The binder covers a surface of aminoalkylphosphonate N-acetyltransferase, from Pseudomonadota, where helices meet strands and loops, and where arginines lie among aromatic and aliphatic side chains. Every structure and outcome here is computed, and none is measured at the bench.

Target sequence: MSTRLLDLTRKEWHIADAALRHADTDADKRACYAVMRELRPHLQSEAEFMERIARAADESYRMLAARDEPDGEVVALAGYRFQENLVYGKFLYVDDLVSAEGQRGKRWGERLLKALDAVAEEAGCARLVLDTGMANALAQRFYFRQGLVTGALRFGKAIGSVA

Starting minibinder, 75 residues: MSDFDDLTEEEIRARLELIAANPAALEQFFAVSLADPRIPPSVVEEAASKWRATRDPEAIRPLLFSVPDDDDRLN

This is the structural model for those sequences.
Amino acid sequence: MSTRLLDLTRKEWHIADAALRHADTDADKRACYAVMRELRPHLQSEAEFMERIARAADESYRMLAARDEPDGEVVALAGYRFQENLVYGKFLYVDDLVSAEGQRGKRWGERLLKALDAVAEEAGCARLVLDTGMANALAQRFYFRQGLVTGALRFGKAIGSVA
Amino acid sequence: MSDFDDLTEEEIRARLELIAANPAALEQFFAVSLADPRIPPSVVEEAASKWRATRDPEAIRPLLFSVPDDDDRLN
Repeated sequence: MSTRLLDLTRKEWHIADAALRHADTDADKRACYAVMRELRPHLQSEAEFMERIARAADESYRMLAARDEPDGEVVALAGYRFQENLVYGKFLYVDDLVSAEGQRGKRWGERLLKALDAVAEEAGCARLVLDTGMANALAQRFYFRQGLVTGALRFGKAIGSVA
Repeated sequence: MSDFDDLTEEEIRARLELIAANPAALEQFFAVSLADPRIPPSVVEEAASKWRATRDPEAIRPLLFSVPDDDDRLN
């Protein structure tokens, strides 16, 4: 069975946690901006965020948002996409994972990852993969506790600019 | 208040074994545990000593489950 990665973006995945739902409408995506900015402060405006999300959607990017109340504000989110390469086959990559300040200790990160584990399984992914900064020891510890382990180092360099 | 109340003992053991299976990953886990100010350094040191003496993944269980609230600012 061969399913194009982009087709997976439009599927209605089963999400068992009632506080979590995908942000698929423009209104729901805009509601994610404030929390996403806490993780990505370089996003200068909601308009820029929406433009970047629209481009990322062409590569299967989607957001799963947490709300304490059905009509309440977004309090946490995970941005993710499906990828395929020769090393992992088909996998779910978590681009972004963040809870709003003041929401720490409510286990939103754990709840979001559990939901994405289920999405990855339903999609037929072999792995769930993410990166975090080498300086972010608390996030690294959190991921170990969630059943992830470090498998590789990511090396990068800037292209075409000199700081 | 208990982290991982919904995990079975089998699931907990599997996480301990996953961490312990790769020496580099285990050393990273010790290092990031030492960086958490809510964990007394002696707890980390005792777990590491017991691991080196026994090579039993149970040695690291205290680092998995004896911590205060998680920090959800992750990635």

All mutations are in the binder. Each mutant is built from, and compared with, the incumbent, the best design so far.

Suppose F29I/L74S were present. Would the design become a poorer binder?

Result: Yes, a far poorer one by prediction. In the incumbent, Phe29 in helix 2 rests on target Phe144, while Leu74 in the C-terminal tail nestles against target Leu97, Ala139 and Phe142. The mutant cannot be placed reliably. Lost hydrophobic surface is a plausible cause, but neither mutation is isolated.

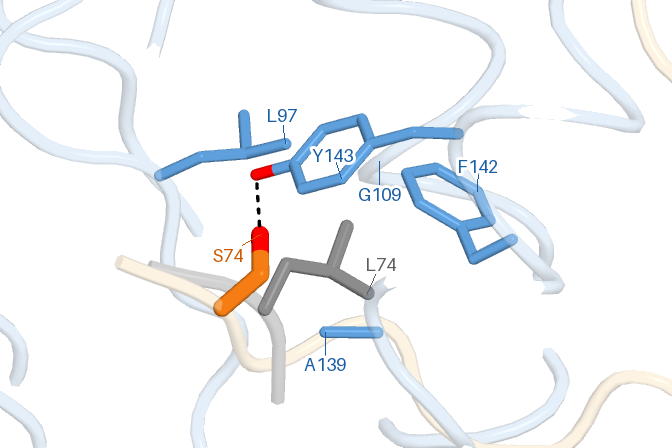
L74S near target Leu97, Ala139 and Phe142, with the old side chain gray, the new one orange and target residues blue. Only one of the repeated predictions is pictured each time, with dashes for its possible hydrogen bonds; some don't hold up in repeat predictions, and the text doesn't count them.

Does binding survive F4Y/Q28H intact?

Result: No, it is predicted to weaken. Binder His28 keeps the glutamine's hydrogen bonds to target Gln140 and Thr150. In the binder's N-terminal loop, however, Tyr4 finds no lasting partner where Phe4 touched target Arg145, and Asp6 loses its salt bridge to target Lys114. A looser loop may account for the decline.

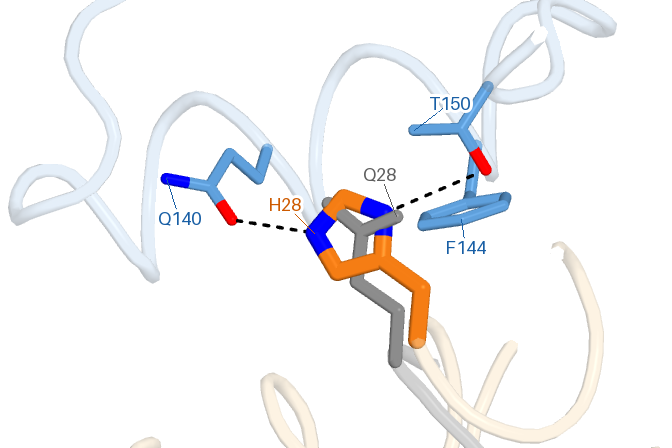
Q28H beside target Gln140, Phe144 and Thr150.

After D36Y/L74R, does the binder bind more or less avidly?

Result: Less avidly, the prediction suggests. Binder loop residue Tyr36 retains contact with target Leu138 and adds Ala137. Binder Arg74 still reaches target Leu97 and Phe142, but loses Ala139 and the backbone hydrogen bonds to Thr132 and Asn136. A charge may sit poorly in these largely nonpolar surroundings.

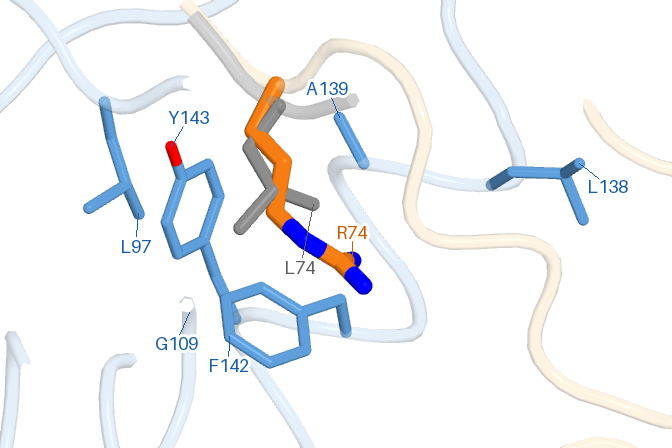
L74R among target Leu97, Ala139 and Phe142.

What is your best estimate: does L18V/F29V/L74I strengthen, weaken or preserve binding?

Result: It weakens binding greatly, by the computed estimate. The incumbent's Leu18, in helix 1, touches target Val149, and its Phe29 and Leu74 also make nonpolar contacts. The replacements stay hydrophobic but are shorter or differently branched, so shape may matter. No dependable bound arrangement emerges to show which is responsible.

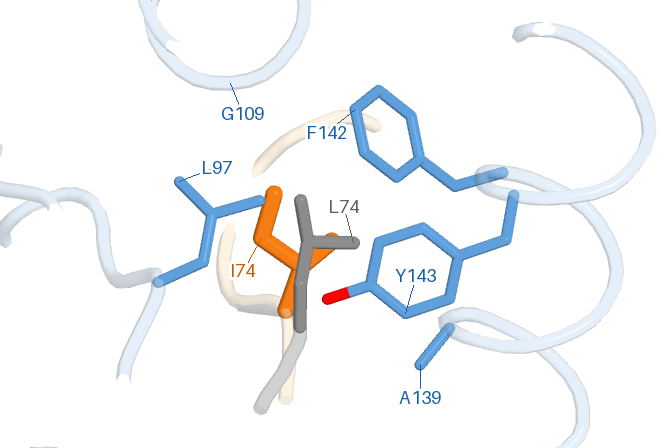
L74I near target Leu97, Phe142 and Tyr143.

Does the F4Y/V67I mutant hold on to the target more tightly?

Result: Seemingly not; its predicted grip stays similar. Binder Tyr4 adds a hydrogen bond to target Arg145 and reaches Arg107 and Glu110. In the binder's tail, Ile67 packs against target Arg141 and bonds to it through the backbone, where valine only grazed it. Binder Asp3 loses its salt bridge to target Arg145, perhaps cancelling these gains. Neither mutation is kept.

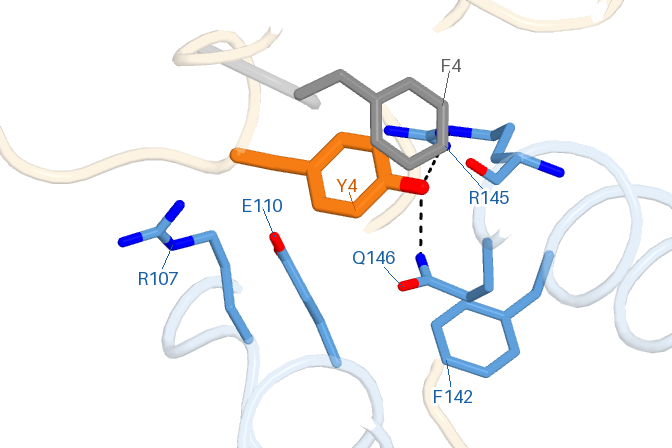
F4Y near target Arg107, Glu110 and Arg145, with the old binder laid onto the new pose.

Is F29L/V67W/L74I favourable or unfavourable for binding?

Result: Strongly unfavourable, as modelled. The binder gives up the aromatic ring facing target Phe144, gains a bulky tryptophan at a marginal tail position and alters the branching beside target Phe142. Its placement becomes too uncertain for new contacts to explain the result.

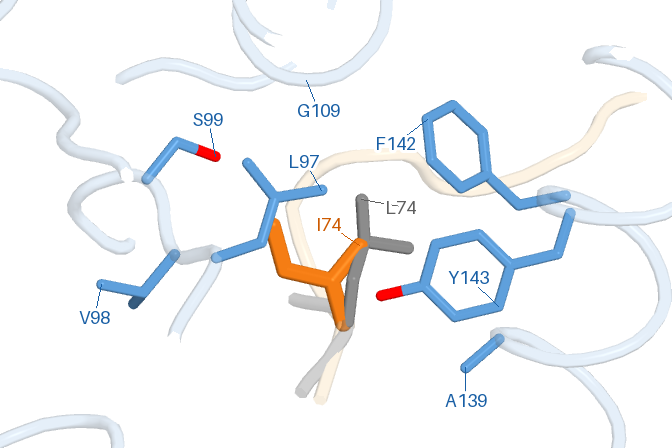
L74I beside target Leu97, Val98 and Phe142.

Suppose R15H/D69Q were present. Would the design become a poorer binder?

Result: Yes, it is predicted to be much poorer. The incumbent's Arg15, in helix 1, hydrogen-bonds to the backbone of target Arg145 and lies against Gln146 and Gly147, whereas its Asp69 merely brushes target Gly105. Histidine may be too short to replace the arginine, though the mutant yields no trustworthy complex to confirm this.

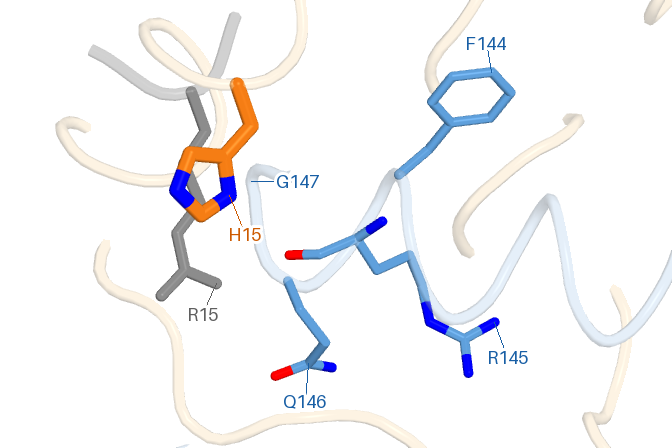
R15H near target Arg145, Gln146 and Gly147.

Does binding survive F4Y/L64R intact?

Result: No, modelled binding weakens. Binder Tyr4 stays against target Arg145. In binder helix 4, Arg64 keeps the leucine's contacts with that same residue and adds a hydrogen bond to its backbone. Placing a positive charge by an arginine may cost more than the bond returns, and binder Asp6 also loses its salt bridge to target Lys114.

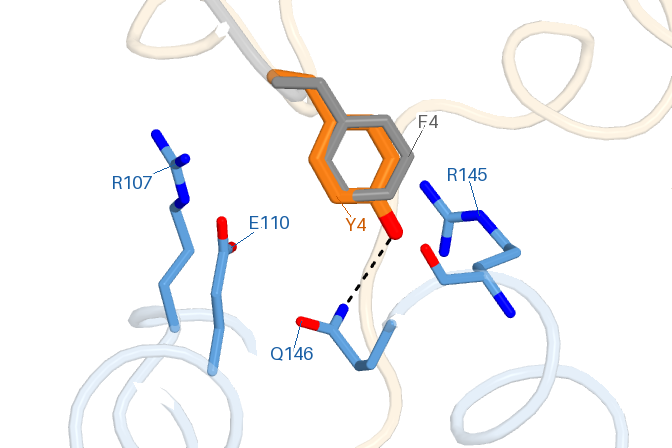
F4Y beside target Arg107, Glu110 and Arg145.

After D3S/I19V/D69V, does the binder bind more or less avidly?

Result: More avidly, the prediction suggests. Binder Ser3 trades the aspartate's salt bridge with target Arg145 for contact with Arg107, and binder Val19 keeps helix 1 on target Phe144. Binder Val69, replacing a scarcely engaged aspartate, leans on target Arg141, which binder Phe29 now reaches too. Nonpolar cover along this arginine may help, although the mutations cannot be credited separately. All three pass into the new incumbent.

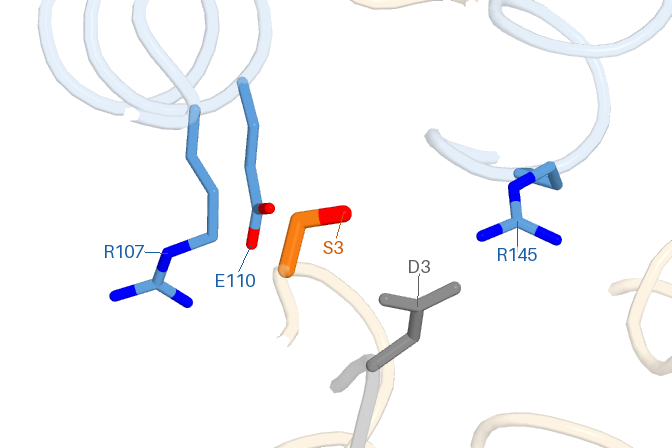
D3S near target Arg107, Glu110 and Arg145.

Would you estimate that Q28I/L64Y/L74I strengthens, weakens or preserves binding?

Result: It weakens binding, by this prediction. Binder Ile28 meets target Phe144 and Thr150 but cannot make the glutamine's hydrogen bond, which in the incumbent goes to the backbone of target Met134. Binder Tyr64 lies against target Arg145, abandoning the leucine's hold on Arg141 and Phe144. Binder Ile74 adds contact with target Leu97, apparently too little to compensate.

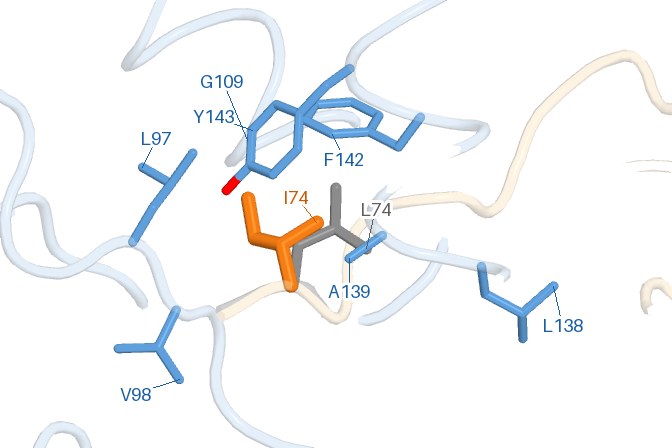
L74I among target Leu97, Ala139 and Phe142.

Does the S3K/L64Y mutant hold on to the target more tightly?

Result: Seemingly not; its computed grip loosens sharply. Binder Lys3 only skims target Arg107, where serine made contact, possibly because like charges repel. Binder Tyr64 again lets go of target Arg141 and Phe144, despite gaining a hydrogen bond to the Arg145 backbone. The repeated shift suggests that leucine fits here better.

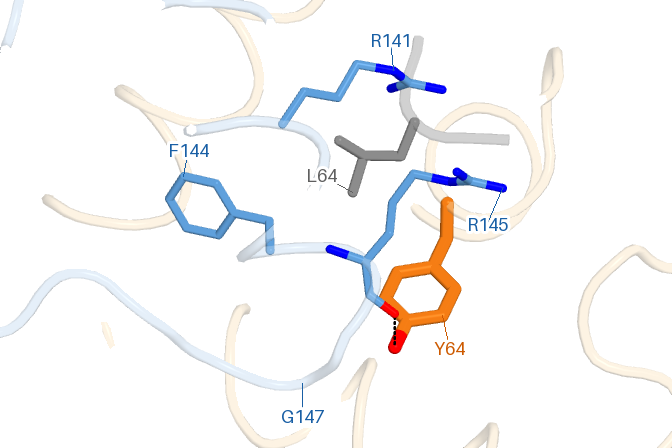
L64Y beside target Arg141, Phe144 and Arg145.

Is M1R/R15V/L74R favourable or unfavourable for binding?

Result: Very unfavourable, by prediction. The incumbent's Met1 has no stable contact to lose, but valine cannot supply the hydrogen bond from binder Arg15 to the target backbone. Binder Arg74 also puts a charge where leucine met target Ala139 and Phe142. These remain possible causes, since the mutant settles into no credible binding position.

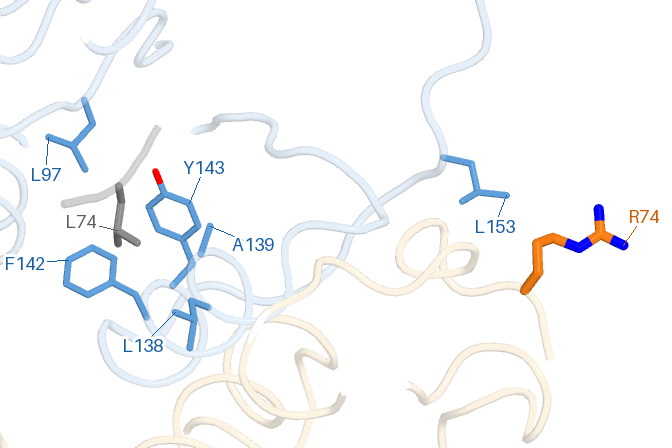
L74R near target Leu138, Ala139 and Phe142, with the mutant laid onto the earlier design's pose.

Suppose V32A/L74Q were present. Would the design become a poorer binder?

Result: No, it is predicted to be a better one. In binder helix 2, Ala32 keeps the valine's contacts with target Ala135 and Ala137, and nearby Gln28 gains packing against target Met134. Binder Gln74 leaves target Ala139 and Phe142 for Arg104. A smaller side chain may let the helix settle, and a neutral polar one may suit the tail, but the contacts give no clear explanation. Both mutations are carried forward.

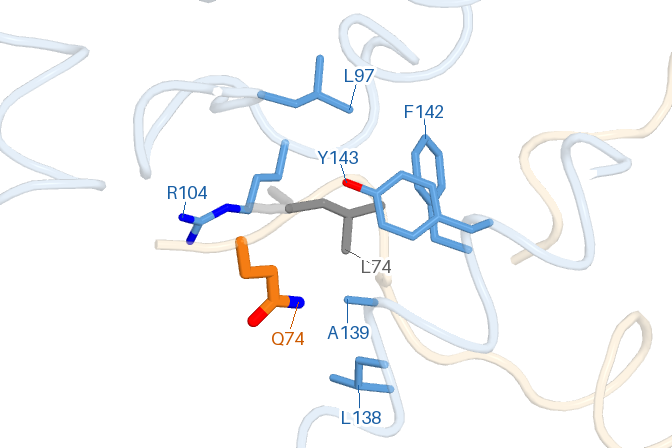
L74Q among target Arg104, Ala139 and Phe142.

Does binding survive S33A/S66E intact?

Result: Yes, and it is predicted to improve. Before and after, binder position 33 hardly reaches target Ala137, and position 66 hardly reaches target Arg141. Binder Phe29 does gain contact with target Ala137. Alanine may steady helix 2, and glutamate in helix 4 may complement the target's nearby positive charge, though direct contacts establish neither idea. This mutant becomes the incumbent.

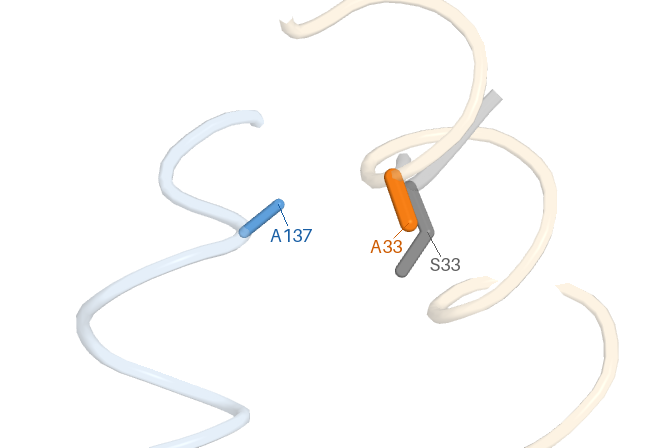
S33A beside target Ala137.

After L63Q/D72H, does the binder bind more or less avidly?

Result: Far less avidly, as modelled. In binder helix 4, Gln63 preserves the backbone hydrogen bond to target Arg141. The incumbent's Asp72 hydrogen-bonds to the backbone of target Trp108, Gly109 and Glu110, at the start of a helix, where exposed amide groups welcome a carboxylate. Binder His72 instead lies against target Ser99 and Arg104, and its tail neighbours Asp71 and Asn75 lose contacts too. Losing this helix cap is the likelier cause.

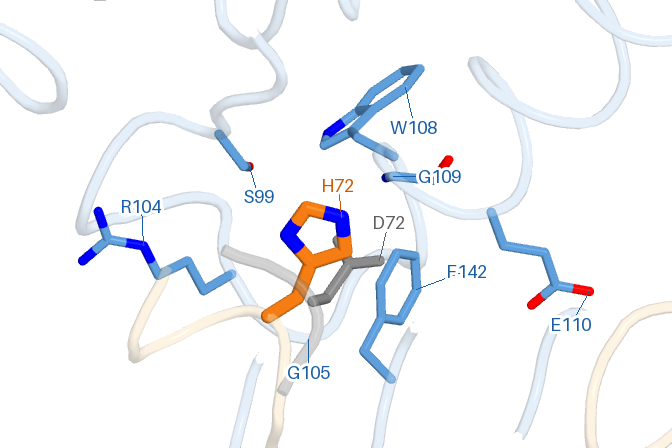
D72H near target Ser99, Arg104, Trp108, Gly109 and Glu110.

By your estimate, does R15L/L63Y/N75F strengthen, weaken or preserve binding?

Result: It weakens binding severely, by the computed estimate. Binder Leu15 lacks the arginine's hydrogen bond to the backbone of target Arg145, while binder Tyr63 adds packing against target Arg141. At the binder's tip, Phe75 gains contacts including target Val98 and Phe142, but loses the hydrogen bonds that Asn75 made to target Leu97 and Tyr143. Extra nonpolar contact seems a poor substitute for these polar anchors, and the incumbent stays.

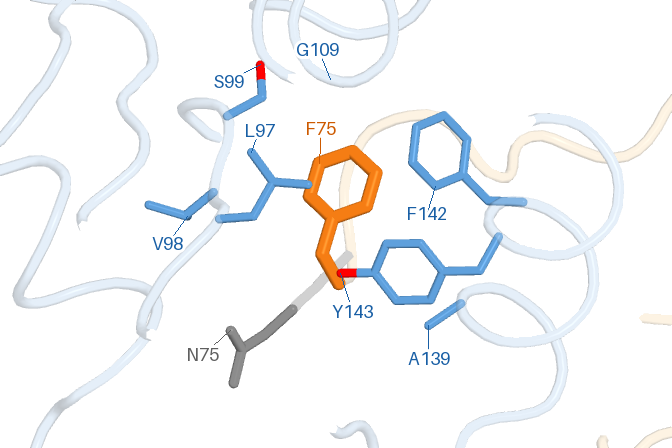
N75F among target Leu97, Val98, Phe142 and Tyr143.

The best design overall carries D3S/I19V/V32A/S33A/S66E/D69V/L74Q and is predicted to bind far better than the starting design.

Final sequence: MSSFDDLTEEEIRARLELVAANPAALEQFFAAALADPRIPPSVVEEAASKWRATRDPEAIRPLLFEVPVDDDRQN

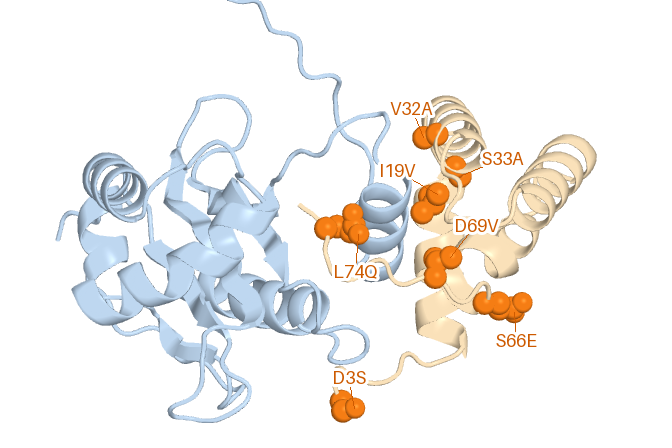
The whole final complex, with the target pale blue, the binder pale orange and side chains that differ from the start as orange spheres.

The predictions favour a binder that lays nonpolar side chains along the target helix bearing Ala137, Leu138, Arg141 and Phe144. In the binder, that means an aromatic Phe29, leucine at 64, valines at 19 and 69, and small residues at 32 and 33. Binder Arg15 provides a long hydrogen-bond donor to the backbone of target Arg145, while the binder's backbone at 63, 64 and 67 holds target Arg141.

In the tail, the predictions favour precise polar pairing. Binder Asp70 bridges to target Arg104, binder Asp71 to target Arg141 and Arg145, and binder Arg73 to target Glu38 and Glu101. The binder's Asp72 caps a target helix and its Asn75 anchors the tip. Binder position 74 need not be hydrophobic, since glutamine lies against target Leu138, Ala139 and Phe142 in the final complex.

Because the mutations come in groups, advice on any single position is an inference. With that caution, the predictions argue against shrinking binder Phe29, replacing its Arg15, Asp72 or Asn75, putting tyrosine at 64, or adding positive charge at 3, 64 or 74 on this arginine-rich face of the target.